# Minibinder interface review: ATP synthase subunit delta

The target is ATP synthase subunit delta from a Flavobacteriales bacterium, possibly one domain of the full protein. Its site is a helical surface where a hydrophobic patch lies among charged side chains, most of them basic.

Target sequence: MKQSRASIRYAKALLQLSVERNNMEASYKDMLLVDSVCASSKDFAQLLKSPIVKTDHKLNIIKRLFAENIGEVSMLFINIIVRKKRESLLHSIAKSFINLYKSHNNIETVVVKTAKPISKELKEEIFSYIKSANKTNIELKQVVDEKIIGGAIITIGDMQLDASITSEIAELRQVFNKNLYLQDY

Starting binder, 64 residues: MNYEYFENEDNLPDQIVIIEMRAAVYIALEKKKGSEDAKEAIERYEKIFKKKGIDPYKAFLALL

Computed backbone of the complex, before any changes:
């Protein structure tokens, strides 16, 4: 889904406010929760789009969903969005903020998809190889997909490395070494 | 809250919408501390908005 100009502008406002207040990690955690709730709750998604539900009622539901779980800055930010009649953009705003946060902190997401959970030792080895070849902060996510035939599928940004046929750790190291130059400045 | 003001927001420069949103959240935070804190926050942003050519009355309608 493409993010609208309005969603990006609101997300930038929260980012700048969060930098000013040294509140970045709290705002990030809060927007992850908002994104998760928007993605998983059909009733909430319908509420946000409803032209019939009054503003005060939407605000009460949002308070019940989030007040104990998100910070005051994020709660006030959401309240103002609802009062501006832009609450239908809330999911898009949360996604925009998450992307801006990652860009601001130079975080690269690396997804490692395997047929079975990888050992703690192998996970640490993969992380070490990726981090040693890059000067960026790395967020490593493991995904288990039993349909994969051995090895791993590694996604870095918009690049995908298919090592699913390879079952040996030495071959995974070779895949990492060959492809890390594409991420090195 | 003046809904007509918000209908025109898409035509505003990005930096105007961003600072209005930042101001709104900041003033709401100060309002929780007390009425004098809110008054000072509003006056601070009124000066900033006047320097930028932003109508402070319209910018603050969401906070009333």
């Amino acid at each position: 889904m493409k993010q609208s100009r309005a969603s990006i502008r609101y997300a930038k406002a929260l980012l700048q406010l969060s930098v000013e207040r040294n509140n970045m990690e709290a705002s990030y955690k809060d927007m992850l929760l908002v994104d998760s709730v928007c993605a998983s709750s059909k009733d909430f998604a319908q509420l946000l789009k409803s032209p019939i539900v009054k503003t005060d009622h939407k605000l009460n539901i949002i308070k019940r969903l989030f007040a104990e779980n998100i910070g005051e800055v994020s709660m006030l930010f959401i309240n103002i969005i609802v009062r501006k009649k832009r609450e239908s953009l809330l999911h898009s705003i949360a996604k925009s903020f998450i992307n801006l946060y990652k860009s601001h902190n130079n975080i690269e997401t690396v997804v490692v998809k395997t047929a079975k959970p990888i050992s703690k030792e192998l996970k640490e080895e993969i992380f070490s190889y990726i981090k040693s070849a890059n000067k960026t902060n790395i967020e490593l996510k493991q995904v288990v997909d039993e349909k994969i035939i051995g090895g791993a599928i590694i996604t870095i940004g918009d690049m995908q490395l298919d090592a699913s046929i390879t079952s040996e750790i030495a071959e995974l190291r070779q895949v990492f070494n060959k492809n890390l130059y594409l991420q090195d400045y | 809250m003046n809904y007509e003001y918000f209908e025109n927001e898409d035509n505003l420069p990005d930096q105007i919408v961003i600072i209005e949103m930042r101001a709104a959240v900041y003033i709401a935070l100060e309002k929780k501390k007390g009425s004098e804190d809110a008054k000072e926050a509003i006056e601070r942003y009124e000066k900033i908005f006047k320097k930028k050519g932003i109508d402070p009355y319209k910018a603050f309608l969401a906070l009333l």

All structures and outcomes here come from computer prediction, with nothing measured at the bench.

The binder's second helix lays Ile18, Met21, Ala24, Val25, Ala28 and Leu29 along the site. At one end, binder Glu9, Asp10 and Asp14 meet target Arg5, Arg9, Lys84 and Arg86. At the other, binder Lys32 pairs with target Glu72. Each round substitutes binder residues in the incumbent, the best design so far.

## The first loop and the far end of helix 2

Round 1 tries Y3I/L12H, which is predicted to weaken binding. Binder Tyr3 only grazes the target, but the backbone of Leu12 hydrogen-bonds to target Arg5 and Arg9. Neither replacement holds a contact, and the binder moves. Its Glu9 loses target Tyr10 and Lys84, and its Glu20 takes up the lysine. A disturbed loop is a plausible cause.

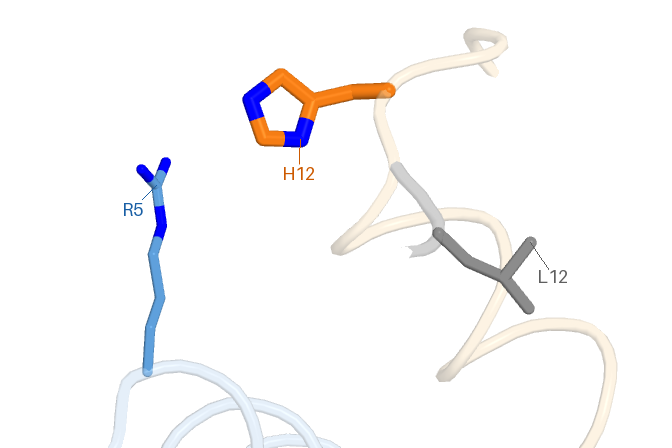
L12H near target Arg5, with the old binder laid onto the new pose; the old side chain is gray, the new one orange and target residues blue. Only one of the repeated predictions is pictured each time, with dashes for its possible hydrogen bonds; a bond that most other predictions lack is treated as absent in the text.

In round 2, L29Q/K32E is predicted to weaken binding sharply, leaving no reliable placement for the binder. Its Leu29 rests against target Arg21, Glu72, Val73 and Leu76, and its Lys32 forms a salt bridge with Glu72. Glutamine makes a greasy contact polar, while glutamate reverses a charge. This round cannot separate the two effects.

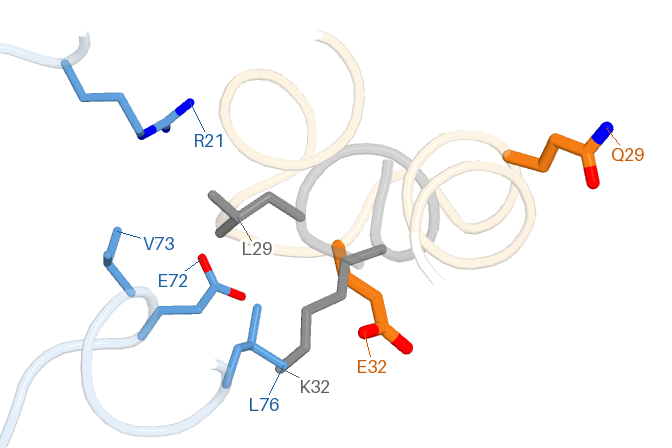
L29Q/K32E laid onto the earlier design's pose, with target Arg21, Glu72, Val73 and Leu76.

Round 3, F6L/L63I, leaves predicted binding about the same. Binder Phe6 brushes target Lys84, which leucine does not steadily reach, and either residue at 63 just skims target Ile80. These fringe positions seem to tolerate such hydrophobic exchanges, but the incumbent stays.

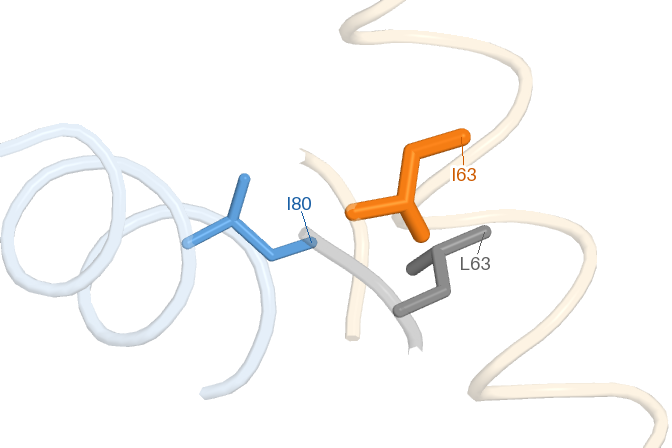
L63I beside target Ile80.

## Along the hydrophobic face

With M21L/A28S/K32P, round 4 is predicted to weaken binding greatly, and the complex becomes uncertain. Binder Met21 reaches target Tyr10, Ala13, Phe77, Ile80 and Lys84, a spread that branched leucine may fit poorly. Serine adds polarity where Ala28 meets target Leu76, and proline at 32 could distort the helix. Any of them might be responsible.

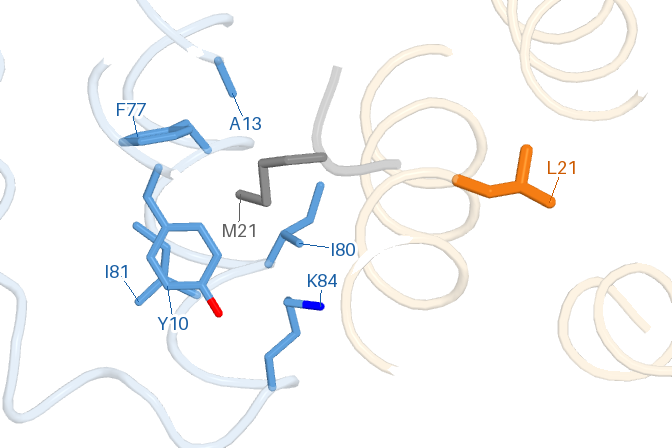
M21L laid onto the earlier design's pose, among target Tyr10, Ala13, Phe77, Ile80, Ile81 and Lys84.

A large predicted weakening follows F6L/K32Y in round 5. Tyrosine keeps none of the lysine's contact with target Glu72, the binder shifts, and its Asp10 loses a salt bridge to target Arg9. Because F6L appeared harmless in round 3, the bulky ring at 32 is the likelier cause.

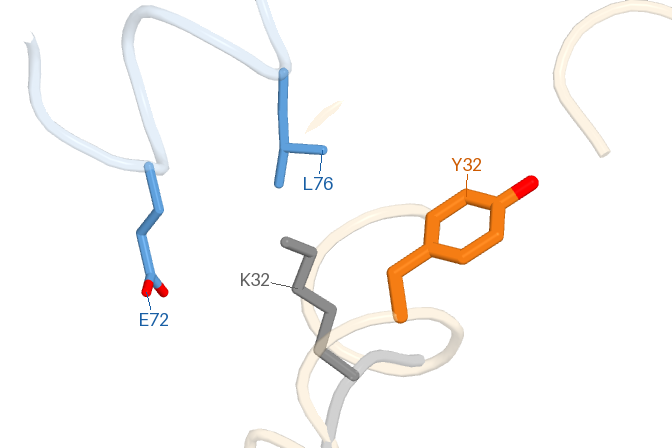
K32Y with target Glu72 and Leu76.

Round 6 introduces L12F/A28F and is predicted to weaken binding severely. No dependable binding arrangement emerges. Binder Ala28 already touches target Leu76, so phenylalanine may lack room there. A ring at 12 might also alter the loop whose backbone holds target Arg5 and Arg9.

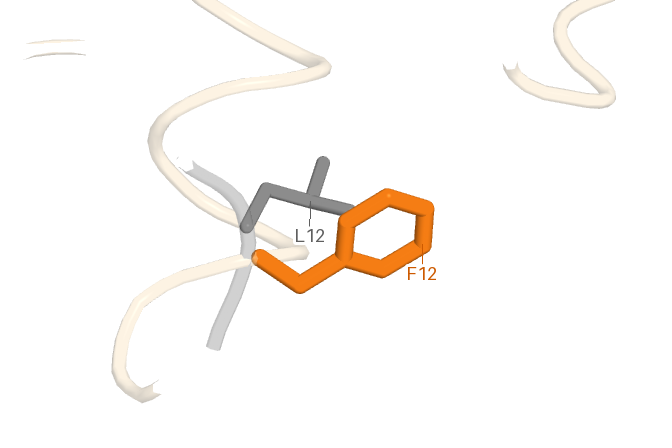
L12F, with no target residue near enough to be drawn.

For M1P/I18E in round 7, the prediction is much weaker binding, with the binder's position unresolved. Its Met1 is marginal to the interface, whereas Ile18 lies against target Arg9, Lys12 and Ala13. An acid might seem suited to those basic neighbours, but the result suggests their hydrocarbon stems need a nonpolar partner.

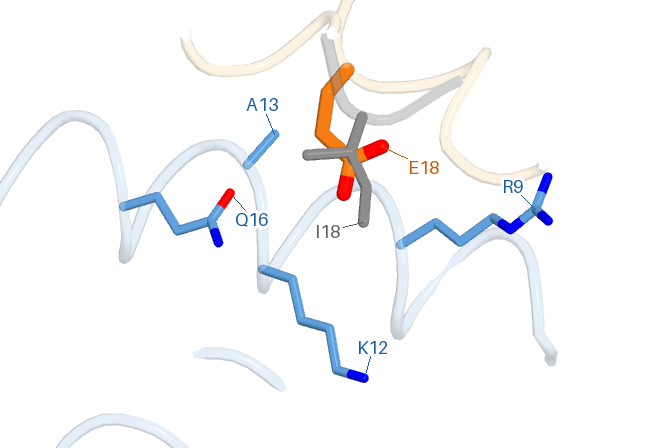
I18E with target Arg9, Lys12, Ala13 and Gln16.

Round 8 brings R22I/K50R/L64Q, which is predicted to strengthen binding. Binder Arg22 touches target Ala13, hydrogen-bonds to Gln16 and pairs with Glu20. Isoleucine gives up the polar bonds but still contacts Ala13 and Gln16, and it adds target Leu17. Binder Tyr26 now settles against target Leu17 and Arg21 and hydrogen-bonds to Glu20, while binder Leu29 loses target Val73.

Positions 50 and 64 stay clear of the target, so a more continuous hydrophobic face around 22 is a reasonable, unproven explanation. All three substitutions enter the new incumbent.

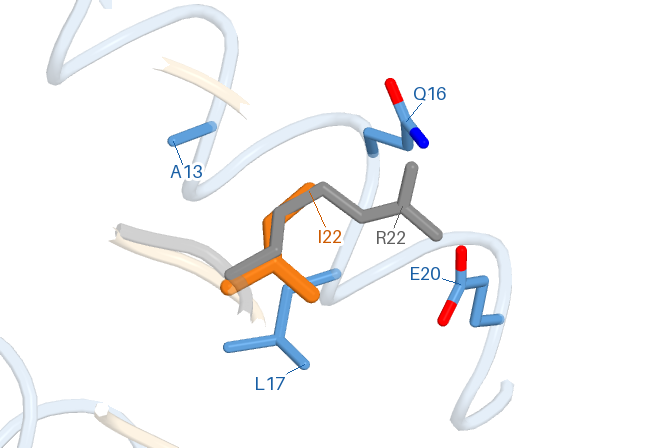
R22I with target Ala13, Gln16, Leu17 and Glu20.

## The acidic cluster and the middle of helix 2

E9K/D10S/M21F, in round 9, is predicted to weaken binding heavily and yields no trustworthy complex. Binder Glu9 hydrogen-bonds to target Tyr10 and pairs with Lys84 and Arg86, while binder Asp10 also pairs with Arg86. The variant removes both acids and brings a positive charge to a basic patch. It also puts a rigid ring in place of flexible Met21, so the blame cannot be divided.

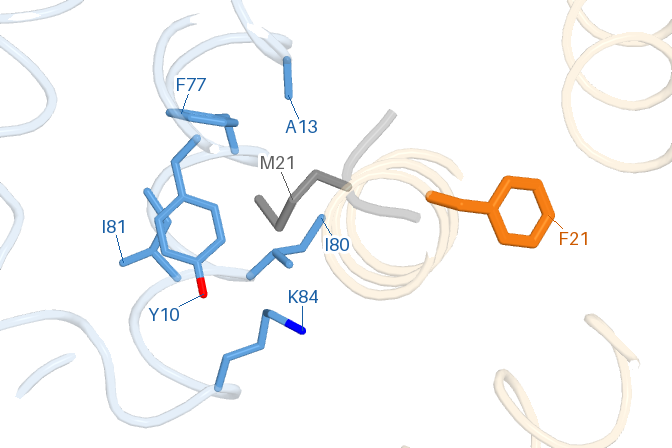
M21F laid onto the earlier design's pose, with target Tyr10, Ala13, Phe77, Ile80, Ile81 and Lys84.

Round 10 tests V17Y/A28F, and predicted binding weakens markedly, with no convincing fit. Both substitutions enlarge small contacting residues: Val17 against target Arg9, and Ala28 against target Leu76. Crowding is a likely reason. A28F recurs from round 6 but has not been tried alone.

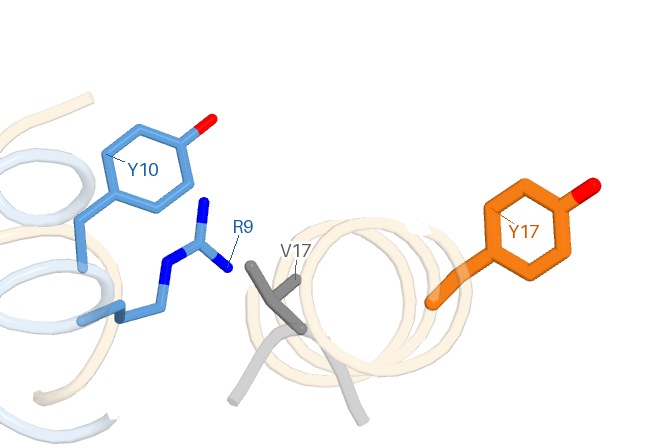
V17Y laid onto the earlier design's pose, near target Arg9 and Tyr10.

In round 11, L12F/Y26L is also predicted to weaken binding greatly, and the interface cannot be modelled reliably. Leucine lacks the hydroxyl that binder Tyr26 offers target Glu20, and it has less surface for target Leu17 and Arg21. L12F, shared with round 6, remains an equally credible cause.

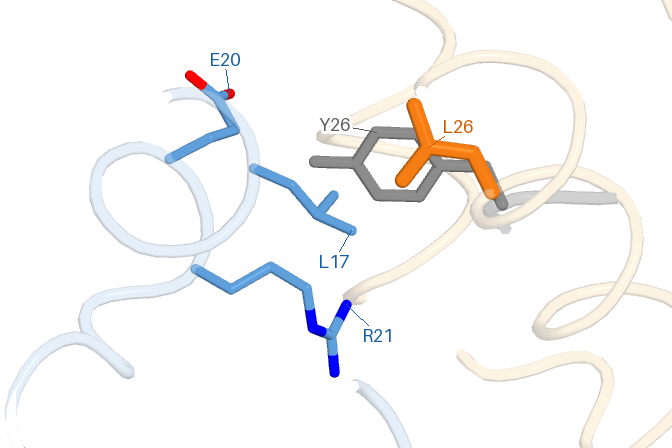
Y26L with target Leu17, Glu20 and Arg21.

## Both flanks of helix 2

Round 12 combines I18L/K33R/L63V and is predicted to weaken binding steeply, leaving the docking in doubt. Leucine keeps position 18 hydrophobic but changes the shape presented to target Arg9, Lys12 and Ala13. Arginine enlarges binder Lys33, which in this incumbent pairs with target Glu72. Leu63 has no lasting contact, so the first two substitutions are the stronger suspects.

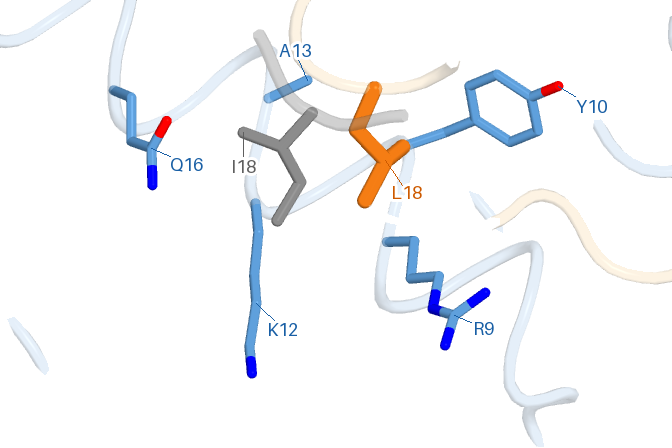
I18L with target Arg9, Tyr10, Lys12, Ala13 and Gln16.

A24Y/K33R gives round 13 a large predicted weakening. Tyrosine touches target Ile80 just as alanine does, gaining no further partner for its bulk. Binder Arg33 retains the salt bridge to target Glu72 but comes close to target Arg21. Repulsion there could contribute, although the surviving contacts do not readily explain so large a loss.

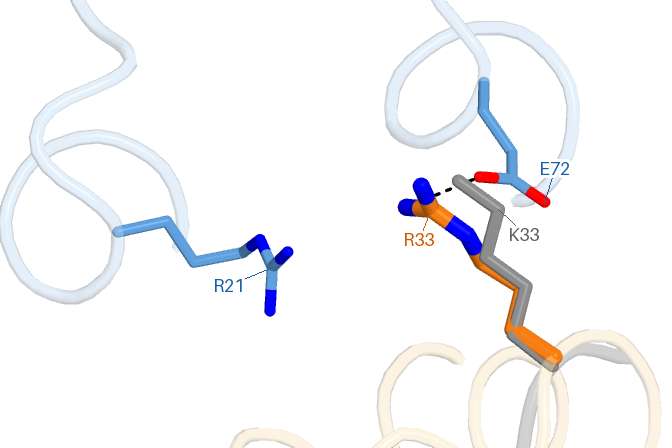
K33R with target Arg21 and Glu72.

The round 14 pair, I18W/A24V, is predicted to weaken binding drastically, with no well-supported placement. Tryptophan is far larger than the isoleucine lying over target Ala13, and valine adds branching against target Ile80 while favouring helices less than alanine does. Either could keep helix 2 from seating closely.

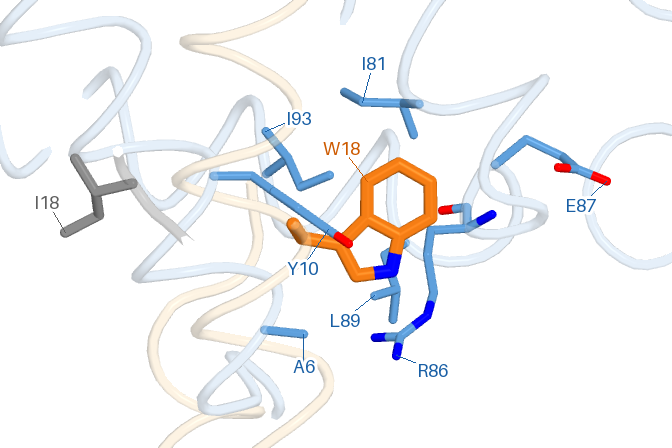
I18W laid onto the earlier design's pose, with target Ala6, Tyr10, Ile81, Arg86, Glu87, Leu89 and Ile93.

Round 15 makes D14M/V17I, which is predicted to weaken binding strongly and leaves the binder's orientation unsettled. Its Asp14 bridges target Arg5 and Arg9, and methionine can replace neither ionic bond. That loss seems more important than the carbon added at 17, though both positions touch Arg9.

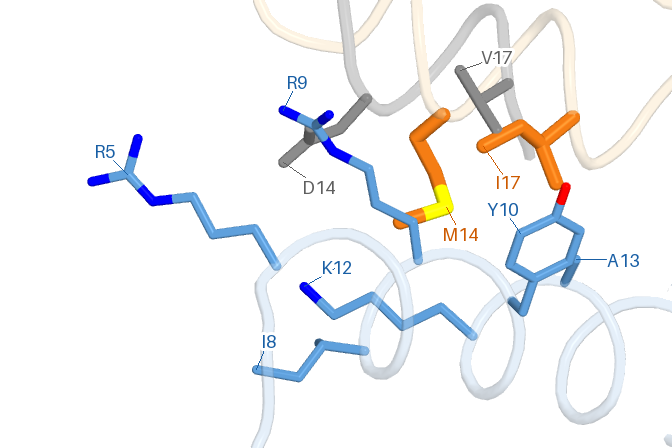
D14M/V17I with target Arg5, Ile8, Arg9, Tyr10, Lys12 and Ala13.

## The rim around target Glu20 and Glu72

In round 16, K33S/L61R is predicted to strengthen binding. Serine gives up the salt bridge to target Glu72, and neither residue at 61 engages the target consistently. Elsewhere, binder Met21 gains target Ile81. Removing a positive charge near target Arg21 might help, but the contacts do not clearly account for the gain. Both substitutions are carried into the incumbent.

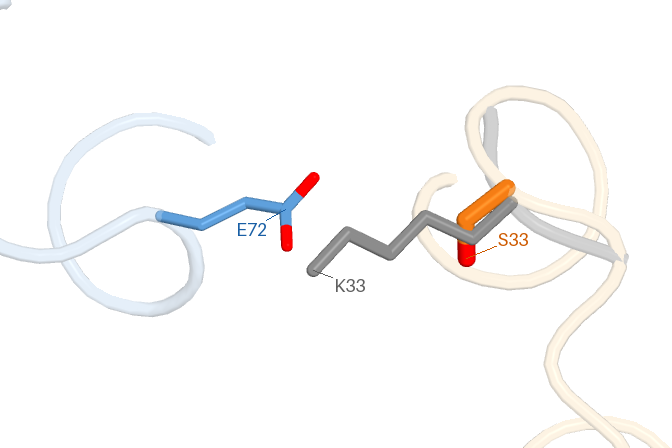
K33S near target Glu72.

Round 17, I22R/D37S, is predicted to weaken binding by a wide margin. Binder Arg22 recovers its bonds to target Gln16 and Glu20 but loses Leu17. Binder Tyr26 loses its hydrogen bond to Glu20, and binder Tyr45 loses its hold on Gln16 and Glu20. New contacts from binder Leu29 and Glu30 to target Arg21, and from Leu29 to Val73, do not compensate.

Binder Asp37 only brushes Arg21. Together with round 8, this suggests that arginine at 22 competes with the tyrosines for the same partners.

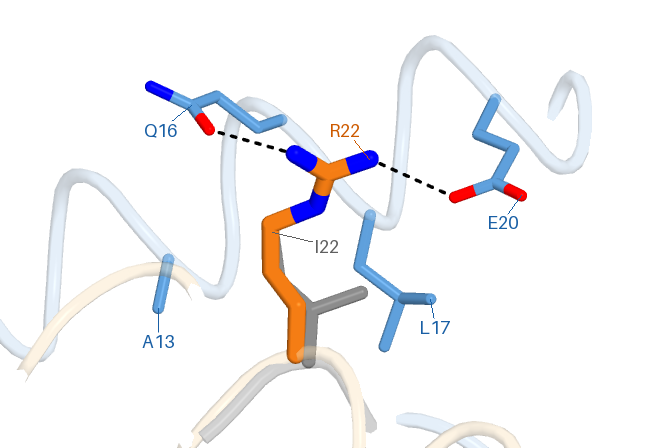
I22R with target Ala13, Gln16, Leu17 and Glu20.

K32E/K51S, in round 18, leaves predicted binding essentially unchanged, so the incumbent stands. Glutamate at 32 loses the salt bridge and merely grazes target Glu72 and Leu76, while position 51 stays off the interface. The bridge appears dispensable in this background, which makes L29Q the likelier problem in round 2.

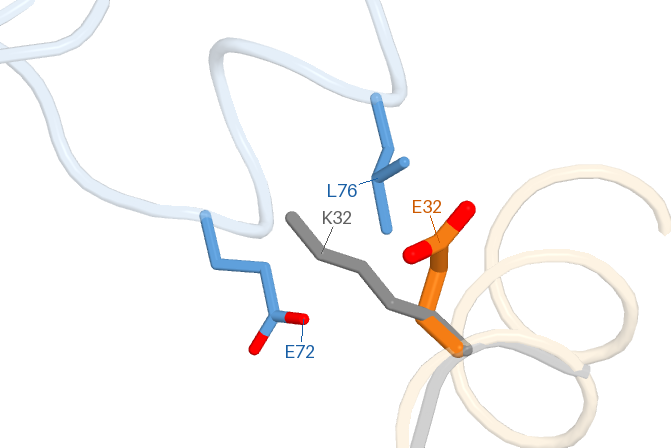
K32E with target Glu72 and Leu76.

## What the target asks of a binder

The best design is the round 16 incumbent, carrying R22I/K33S/K50R/L61R/L64Q. Its interface is confidently modelled, and it is predicted to bind far more strongly than the starting binder.

Final binder: MNYEYFENEDNLPDQIVIIEMIAAVYIALEKKSGSEDAKEAIERYEKIFRKKGIDPYKAFRALQ

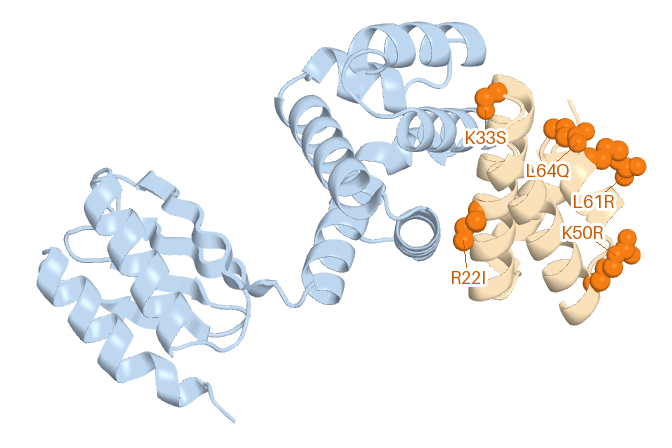
The whole final complex, with the target pale blue, the binder pale orange and side chains that differ from the start as orange spheres.

The predictions favour a closely fitted hydrophobic stripe on binder helix 2. Ile18 and Ile22 cover target Ala13 and its neighbours, flexible Met21 reaches Tyr10, Phe77, Ile80 and Ile81, and Val25 spans Leu17, Phe77 and Ile80. Binder Leu29 continues the stripe over target Leu76. Small side chains are preferred at 17, 24 and 28.

At the edges, they favour keeping binder Glu9, Asp10 and Asp14 opposite the target's basic cluster, with the Leu12 loop intact. Binder Tyr26 and Tyr45 supply hydrogen bonds to target Glu20, and Tyr45 also bonds to Gln16. Salt bridges to target Glu72 look optional.

Because substitutions came in groups, the individual cautions are inferences. The predictions argue against removing the binder's acidic cluster, reshaping positions 18 and 21, or making 29 polar. They also disfavour arginine at 22 or 33 and aromatic bulk at 12, 17, 24, 28 or 32.